Swaps in a minibinder against a Chloroflexota FGGY carbohydrate kinase domain

The starting design was a 65-residue minibinder modelled against the carbohydrate kinase FGGY N-terminal domain-containing protein of a Chloroflexota bacterium. All structures and outcomes described here are computed predictions, plausible but never checked by measurement.

Target sequence: MLYLGIDAGTTALKVGLFDERGIARAIASEEYTLLTPSADQVEFDSENYWQACMRVVRRVIAQADAQRDEIVALTVSSQGQTTIAVDEQGRALRPALVWLDNRASEAARKIAAHFDPHEVYAATGNSEVVPMWTACKILWLKENEPDIFRRAHKFLLVEDFLLYRLSGRFATDGAIACSSLLWDARHGKWW

Starting binder sequence: MYSFRVSDDGLSFIVSYLLKLLSSKDLRDDDDDFYRFFFYDKKTGQYSSMVVVINDRLREFLNEV

Here is the predicted structure of the unmutated complex.
């Protein structure tokens, strides 16, 4: 029995095929080239996350000389906070806002002014609202790209985007996954 | 649900966690095709997550790859 791991990191996507002892039979990776339209903006074409995933998975299966029926489970993890606005068919409406992107500084100030810092820490484990957070990016989209915000069905993390392409199902019913103000760290639920 | 993600080798960590989950059979009790787990890194104050895909959704993907 083999187990497929997918790690969509910030600068590279890594895939490994492992046996039931956790010993790697094959590992492969592919680096991304991030776009920096300005000093505080970092983007990536979301389709390239999927295409890299497909290429690297095929490579790992071939390198391992594995049969597909030997693979009994798959796991996906990714960089947090990277935000992908998608339509009802899971298609990206614009380039991903990579977690390093700091364009949402005004949105971060607005959110910080709305909440008590003690409440923020209690809910998120962080005392400061920063522009990298998913909630800040979503507010930025609402104010600065309202047509995209209006057309967005969901706002996904990279792993949610990959999972939708893997399965045809959205992993959550909510628009925002973990690593945002809307996720209550103490109670494991949305605010 | 929280777990802690510690390793600089994120791939090894998520596979080791997957193997632990499957040995406990917690995923099979719900008869679902995928499960989601959240991790909190105390040192950085950052959250991450992991999704597990099994059963029919796994088969559909592997047939298309």
């Amino acid at each position: 029995m083999l187990y497929l791991g997918i790690d969509a990191g910030t600068t590279a996507l890594k895939v490994g095929l492992f046996d039931e002892r956790g010993i790697a039979r094959a590992i492969a990776s592919e680096e991304y080239t991030l776009l920096t339209p300005s000093a505080d903006q970092v983007e990536f074409d979301s389709e390239n996350y999927w295409q890299a995933c497909m290429r690297v998975v095929r490579r790992v299966i071939a390198q391992a000389d594995a049969q597909r029926d030997e693979i009994v489970a798959l796991t996906v993890s990714s960089q947090g906070q990277t935000t992908i606005a998608v339509d009802e068919q899971g298609r990206a409406l614009r380039p991903a806002l990579v977690w390093l992107d700091n364009r949402a500084s005004e949105a971060a100030r607005k959110i910080a002014a709305h909440f008590d810092p003690h409440e923020v820490y209690a809910a998120t484990g962080n005392s400061e609202v920063v522009p990298m957070w998913t909630a800040c990016k979503i507010l930025w989209l609402k104010e600065n790209e309202p047509d995209i915000f209006r057309r967005a069905h969901k706002f996904l993390l990279v792993e949610d985007f990959l999972l939708y392409r893997l399965s045809g199902r959205f992993a959550t019913d909510g628009a925002i996954a973990c690593s945002s103000l809307l996720w209550d760290a103490r109670h494991g639920k949305w605010w | 649900m929280y777990s802690f993600r510690v390793s600089d080798d994120g791939l090894s960590f998520i596979v080791s966690y997957l193997l632990k989950l499957l040995s406990s059979k917690d995923l099979r009790d719900d008869d679902d095709d995928f499960y989601r787990f959240f991790f909190y890194d105390k040192k950085t104050g950052q959250y991450s997550s992991m999704v597990v895909v099994i059963n029919d959704r796994l088969r559909e993907f592997l047939n298309e790859v």

The binder's first helix lay across the target's strands, with Leu11, Ile14, Val15, Leu18, Leu19 and Leu22 covering a surface that included target Tyr3, Phe18 and Thr75. Its second strand paired with target Leu74 to Ser77 through backbone hydrogen bonds. From the first strand, Arg36 formed salt bridges with target Glu159 and Asp160, while the second helix set Leu58, Phe61 and Leu62 against a largely nonpolar patch around target Val57, Ile71 and Leu74.

Each mutant was compared with the parent, meaning the best design up to that point. Swaps always refer to the binder, and target residues are labelled as such.

Ile14Val/Tyr47Phe was predicted to bind more weakly. In the first helix, Ile14 had touched target Thr75 and Ser77, but the shorter valine reached only Thr75. On the second strand, Tyr47 had rested against target Cys178, whereas phenylalanine merely grazed target Ser179. Both swaps trimmed a side chain and lost packing, so either may have been responsible.

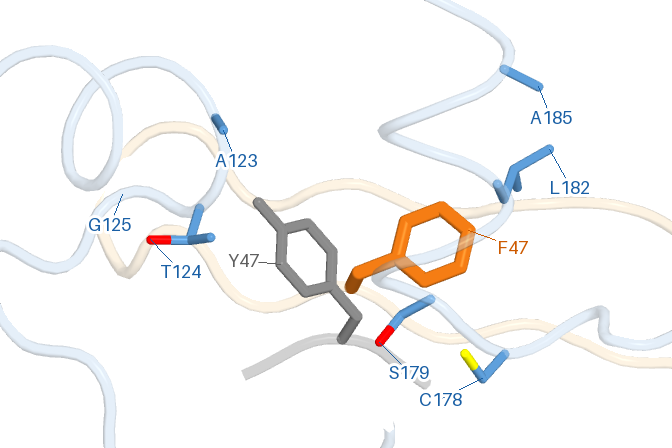
Tyr47Phe near target Cys178 and Ser179, with the old side chain in gray, the new one in orange and target residues in blue. These views use one predicted model apiece and draw its polar contacts as dashes; the text follows the consensus of the predictions, so the two can differ.

For Gly10Tyr/Leu19Thr, predicted affinity decreased. Gly10 had brushed target Asp7, and tyrosine found no lasting partner. Leu19 had covered target Tyr3 and Glu20, while the smaller, more polar threonine hardly reached Tyr3. The binder shifted, with Val15 taking up those two target residues and Leu11 and Ile14 losing some packing. The mutant stayed off the line of descent, and the starting design remained the parent.

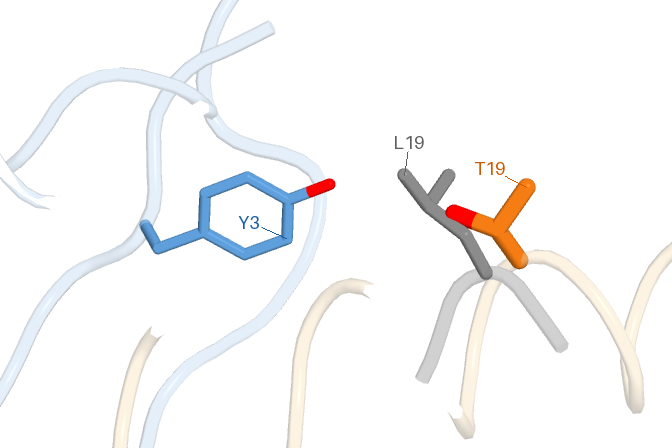
Leu19Thr beside target Tyr3, with the old binder laid onto the new pose.

Leu19Phe/Phe38Leu/Glu64Pro was far inferior by the score. No reliable placement emerged, so the new contacts could not be read. The swaps enlarged the side chain over target Tyr3, shrank the one against target Cys178 and put proline, which lacks a backbone hydrogen-bond donor, into the second helix. Any of these could have been disruptive.

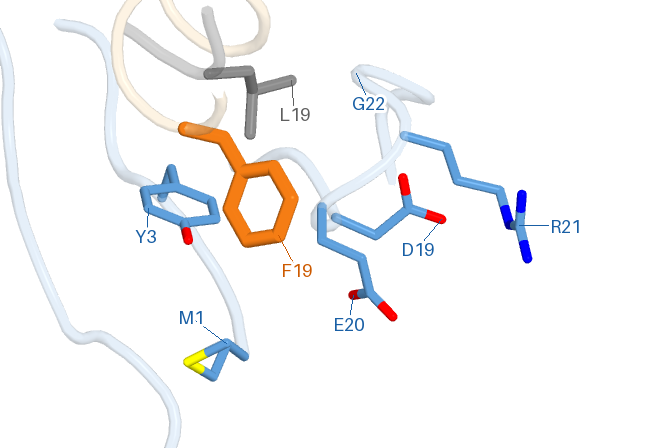
Leu19Phe with target Tyr3, Asp19 and Glu20.

The predicted effect of Leu18Phe/Met50Tyr was negative. Phe18 kept the leucine's partners, target Tyr3, Ala73 and Thr75. On the second strand, Tyr50 settled against target Ser77, which methionine had only skimmed, and Ile14 lost its own contact there. The added aromatic bulk may have displaced a useful contact.

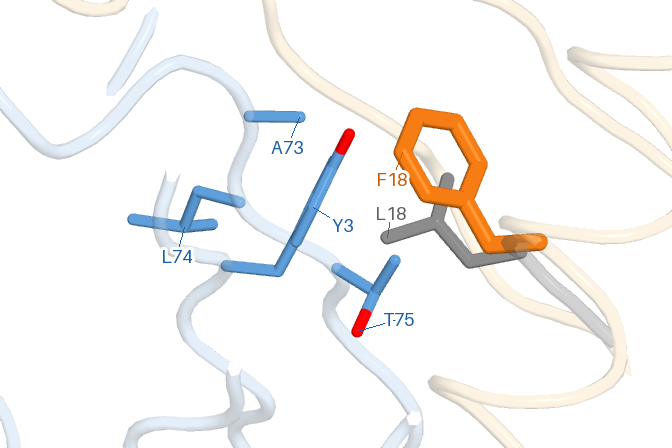
Leu18Phe with target Tyr3, Ala73, Leu74 and Thr75.

Leu18Gln/Arg36Glu/Arg59Glu was expected to reduce affinity greatly. The model could not place this mutant with confidence. Glutamine made a packing position polar, Glu36 put a negative charge where arginine had paired with target Glu159 and Asp160, and Glu59 replaced a hydrogen-bond partner of the backbone at target Arg68 and Ile71. Repulsion at the acidic pair was a plausible cause, though not an isolated one.

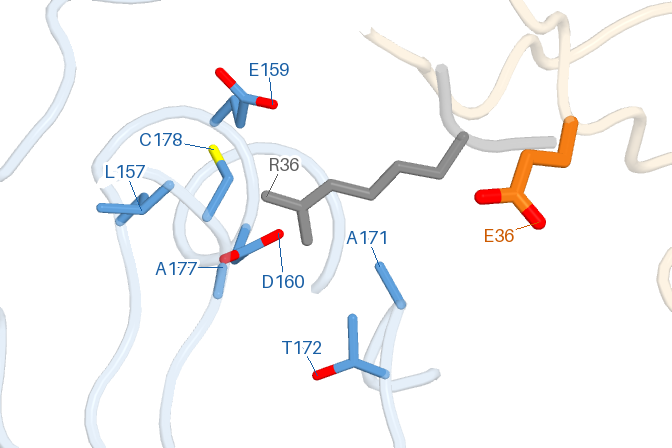
Arg36Glu near target Glu159 and Asp160, with the mutant laid onto the earlier design's pose.

Gly10Pro/Arg57Lys was predicted to bind more tightly. Proline packed against target Asp7, which glycine had scarcely met, and may also have stiffened the early part of the first helix. In the second helix, Lys57 kept arginine's packing and hydrogen bond at target Ser167 but no longer lay close to the positive charge of target Arg169. Either added packing or eased repulsion could explain the gain. Both swaps were carried forward.

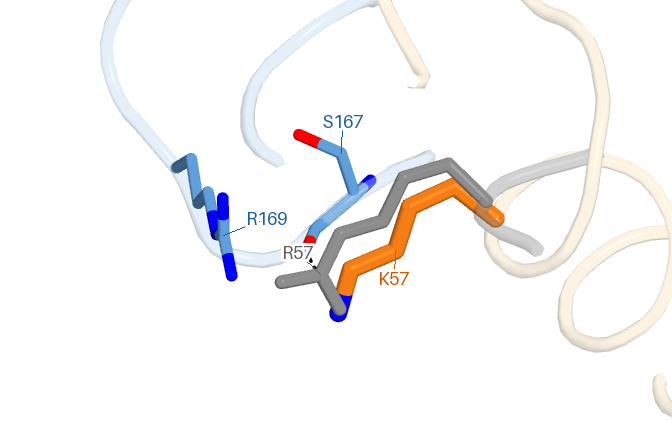
Arg57Lys with target Ser167 and Arg169.

With Val15Ile/Val51Tyr, predicted affinity increased. Ile15 extended the valine's contact with target Phe18 to target Tyr3 and Gly5. Tyr51 preserved the backbone bonds to target Thr75 and Val76 and the packing on target Leu163, while also reaching target Glu159 and Ala171 and hydrogen bonding to target Asp160. Tyrosine seemed suited to this mixed site, offering a ring for the nonpolar part and a hydroxyl for the acid. Binder Met1 also picked up target Met132. The shares of the two swaps were unknown, and both entered the parent.

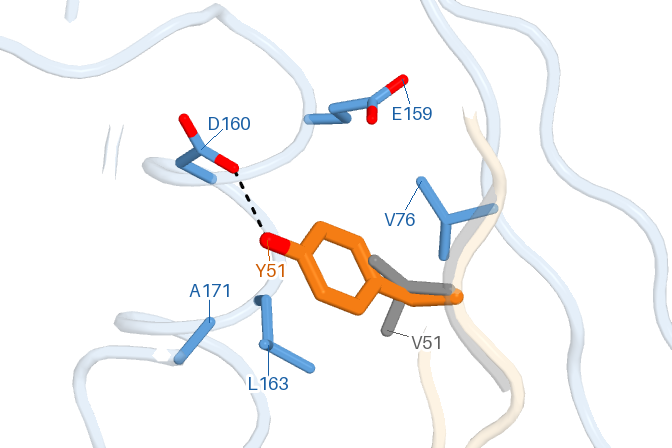
Val51Tyr among target Val76, Glu159, Asp160, Leu163 and Ala171.

Met50Ile/Asn63Asp was inferior by the score. Like methionine, Ile50 only grazed target Thr75 to Ser77, and position 63 in the second helix had no stable partner before or after. Outlying contacts disappeared, including a hydrogen bond from binder Gln46 to target Asn126, but the swapped residues' own contacts did not explain the decline.

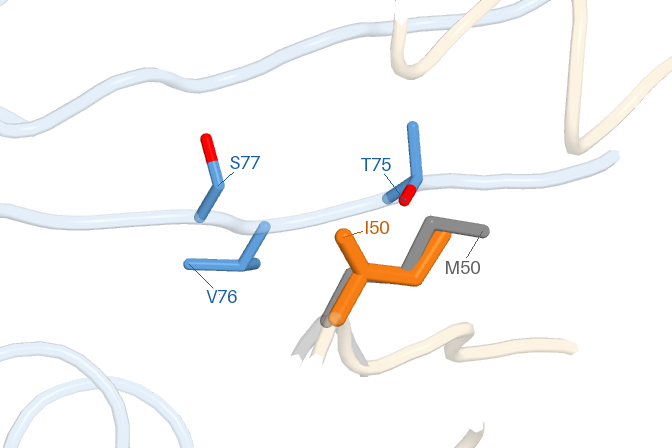
Met50Ile alongside target Thr75, Val76 and Ser77.

Tyr2Leu/Leu18Glu was predicted to bind much more weakly. Tyr2, in the opening loop, had only a faint contact with target Trp99, and leucine had none. Glu18 lost all the packing on target Tyr3, Ala73 and Thr75, and the binder moved. Burying a carboxylate without a partner is costly, which made position 18 the likelier culprit.

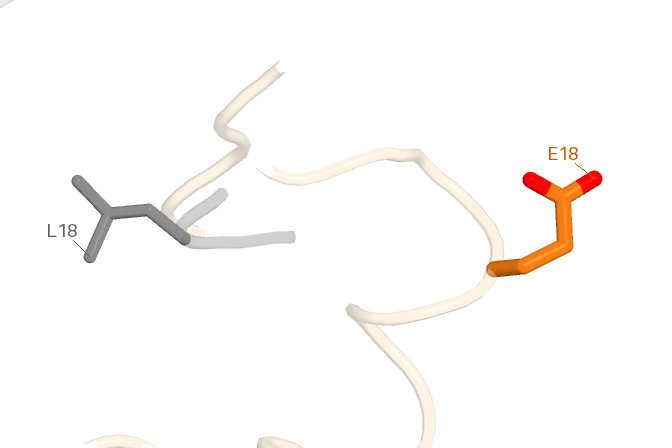
Leu18Glu with the old binder laid onto the new pose and no target residue close enough to be drawn.

Phe34Leu/Met50Ile/Asn63Asp had a negative predicted effect. On the first strand, Phe34 had packed against target Leu163, Arg169 and Ala171. Leucine kept Arg169 and met target Ser167 but gave up the others, while positions 50 and 63 again contributed little contact. Since those two swaps had already done poorly together, the decline could not be pinned on Leu34.

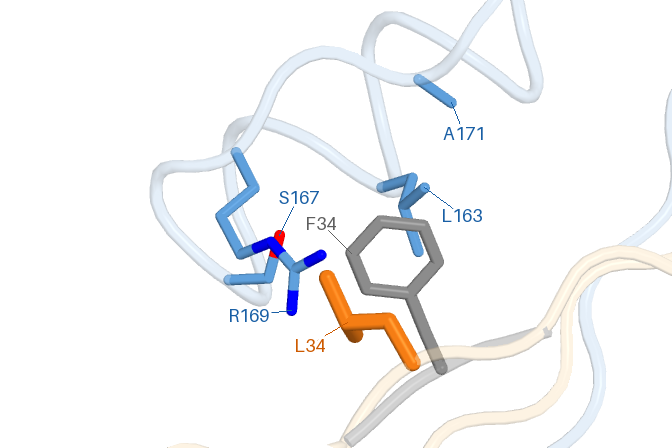
Phe34Leu with target Leu163, Ser167, Arg169 and Ala171.

Predicted affinity fell sharply for Phe38Leu/Leu58Arg/Phe61Tyr. Leu38 lost touch with target Cys178. Arg58 hydrogen bonded to the backbone of target Ile71 and Val72 but surrendered packing on target Ala73 and Leu74. Tyr61 kept target Leu166 and met target Ser167, yet left target Trp50, Met54, Val57 and Leu74. The new polar groups apparently made a poor exchange for nonpolar packing by the second helix.

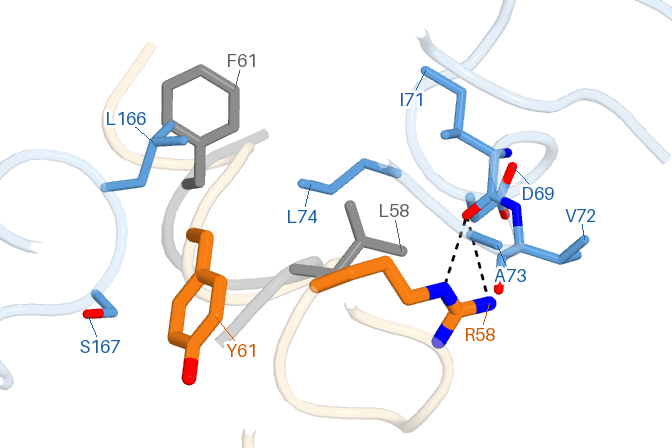
Phe61Tyr and Leu58Arg near target Ile71, Val72, Leu74, Leu166 and Ser167.

Leu18Ile/Val53Pro was expected to reduce affinity severely. It yielded no trustworthy arrangement. Val53 had paired backbone to backbone with target Leu74, and proline, unable to donate that kind of hydrogen bond, probably disturbed the strand. The altered branching at position 18, over target Tyr3, may also have mattered.

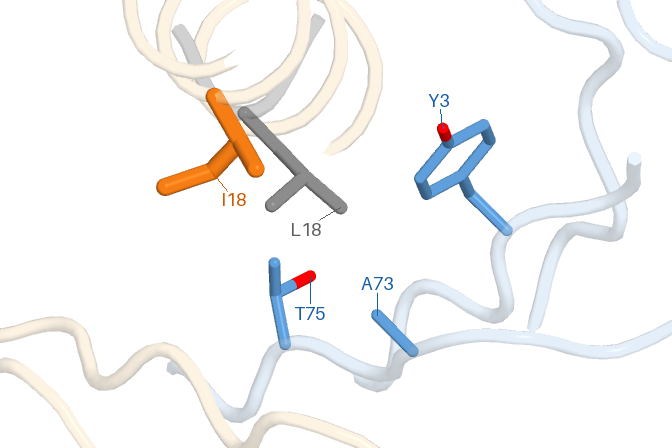
Leu18Ile with target Tyr3, Ala73 and Thr75.

Ser3Glu/Phe34Leu/Tyr51Asn was markedly inferior by the score. Glu3 lost the serine's contact with target Trp99, and Leu34 retained only target Ala171. Asn51 kept the strand pairing and target Leu163 and made new hydrogen bonds to target Val76 and Glu159, but it lost the bond to target Asp160 and the packing on target Glu159 and Ala171. Shrinking both 34 and 51 may have left their shared site underfilled.

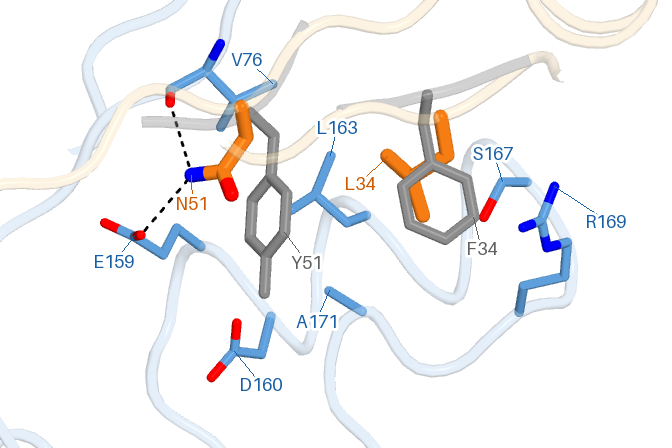
Tyr51Asn and Phe34Leu near target Glu159, Asp160, Leu163 and Ala171.

Ser3Glu/Arg36Lys was predicted to bind more weakly. Glu3 again made no contact with target Trp99. Lys36 kept the salt bridge to target Asp160 but not the one to target Glu159, suggesting that arginine's broad guanidinium group spanned the acidic pair better, although the two swaps were not separated.

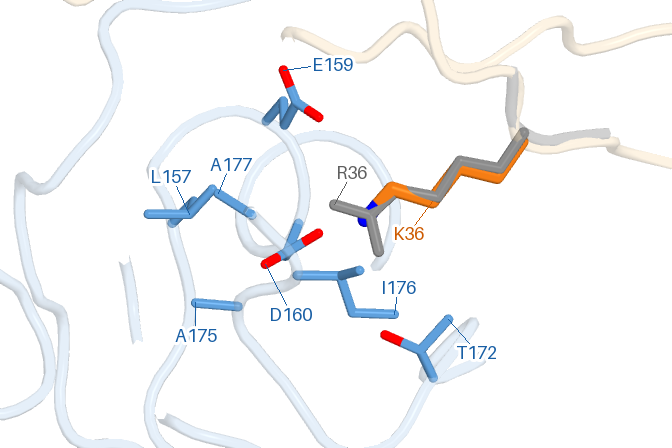
Arg36Lys facing target Glu159 and Asp160.

The predicted effect of Ile14Leu/Val52Glu was strongly negative. The complex was too uncertain to interpret. Ile14 had packed on target Thr75 and Ser77, and Val52 had lightly touched target Leu74 and Thr75. A changed shape in the helix or a charge on the pairing strand could each have spoiled the fit.

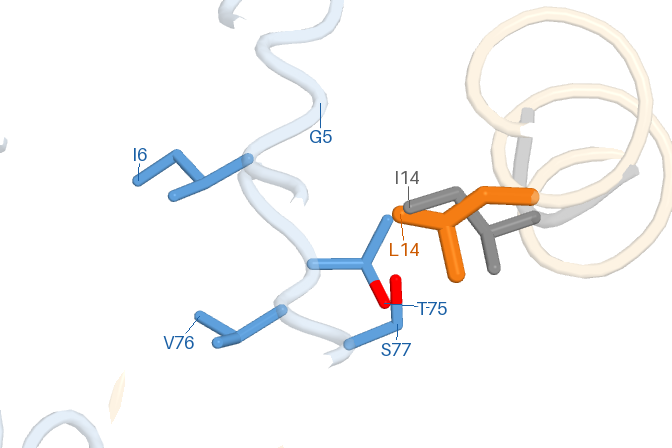
Ile14Leu near target Gly5, Thr75 and Ser77.

Leu19Ile/Arg28Glu/Phe34Leu was expected to enhance affinity. Ile19 kept the packing on target Tyr3 and Glu20, and loop residue 28 went from slight contact with target Met1 and Val72 to none. Leu34 now lay against target Ser167, Arg169 and Ile176 and formed a backbone hydrogen bond with target Ala177. Binder Tyr47 gained target Val129, although Lys57 came close to target Arg169. Because Leu34 had also appeared in poorer mutants, any benefit from it probably depended on the accompanying residues. All three swaps passed into the parent.

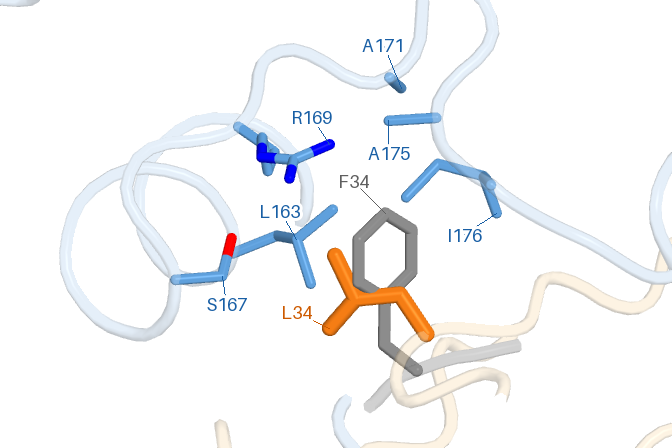
Phe34Leu with target Ser167, Arg169 and Ile176.

For Ser12Ile/Met50Ile, predicted affinity decreased greatly. Ile12 reached target Phe18 from a first-helix position that had no steady contact, and Ile50 packed more closely on target Thr75. However, the binder shifted, losing the backbone bond from Ser49 to target Ser77 and the contact of Tyr47 with target Val129. The local gains seemed to come at the expense of the overall fit, and the parent was kept.

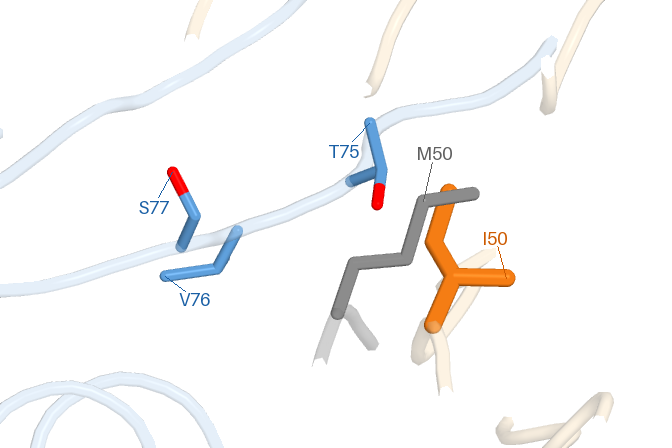
Met50Ile next to target Thr75, Val76 and Ser77.

The best design overall carried Gly10Pro/Val15Ile/Leu19Ile/Arg28Glu/Phe34Leu/Val51Tyr/Arg57Lys. It was far superior to the start by the score, and its interface was modelled with confidence.

Final binder sequence: MYSFRVSDDPLSFIISYLIKLLSSKDLEDDDDDLYRFFFYDKKTGQYSSMYVVINDKLREFLNEV

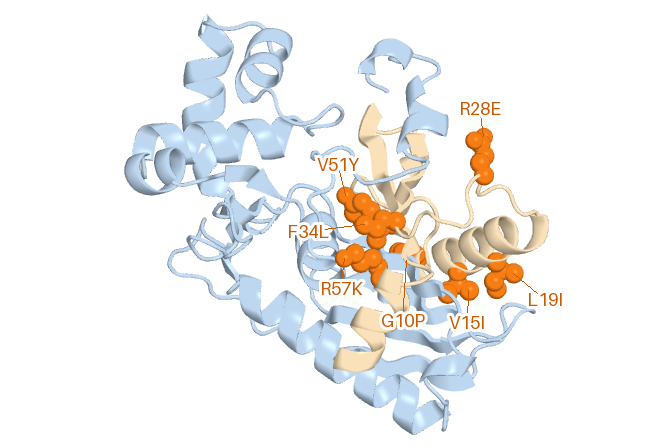
The whole final complex, with the target in pale blue, the binder in pale orange and side chains that differ from the start as orange spheres.

Taken together, the predictions favored a binder that paired a strand with target Leu74 to Ser77 and supported it with nonpolar packing from both helices. Over target Tyr3, Phe18 and Thr75, they favored aliphatic side chains: Leu11, Ile14, Ile15, Leu18, and isoleucine or leucine at 19, with Pro10 against target Asp7. Around target Val57 and Leu74, they favored keeping Leu58 and Phe61. At target Glu159 and Asp160, the preferred partners were Arg36 for charge pairing and Tyr51 for packing and hydrogen bonding. Lys57 served target Ser167, and Leu34 was favored only in combination.

The changes to avoid, as far as these combined swaps could show, were polar or charged residues at 18, 58 and 61, an acid at 36, proline or glutamate at 53 and 52 respectively in the pairing strand, and smaller side chains at 38 and 51. Every mutant that replaced Leu18 or Met50 fared worse, and new contacts did not make up for those lost when the binder moved out of position.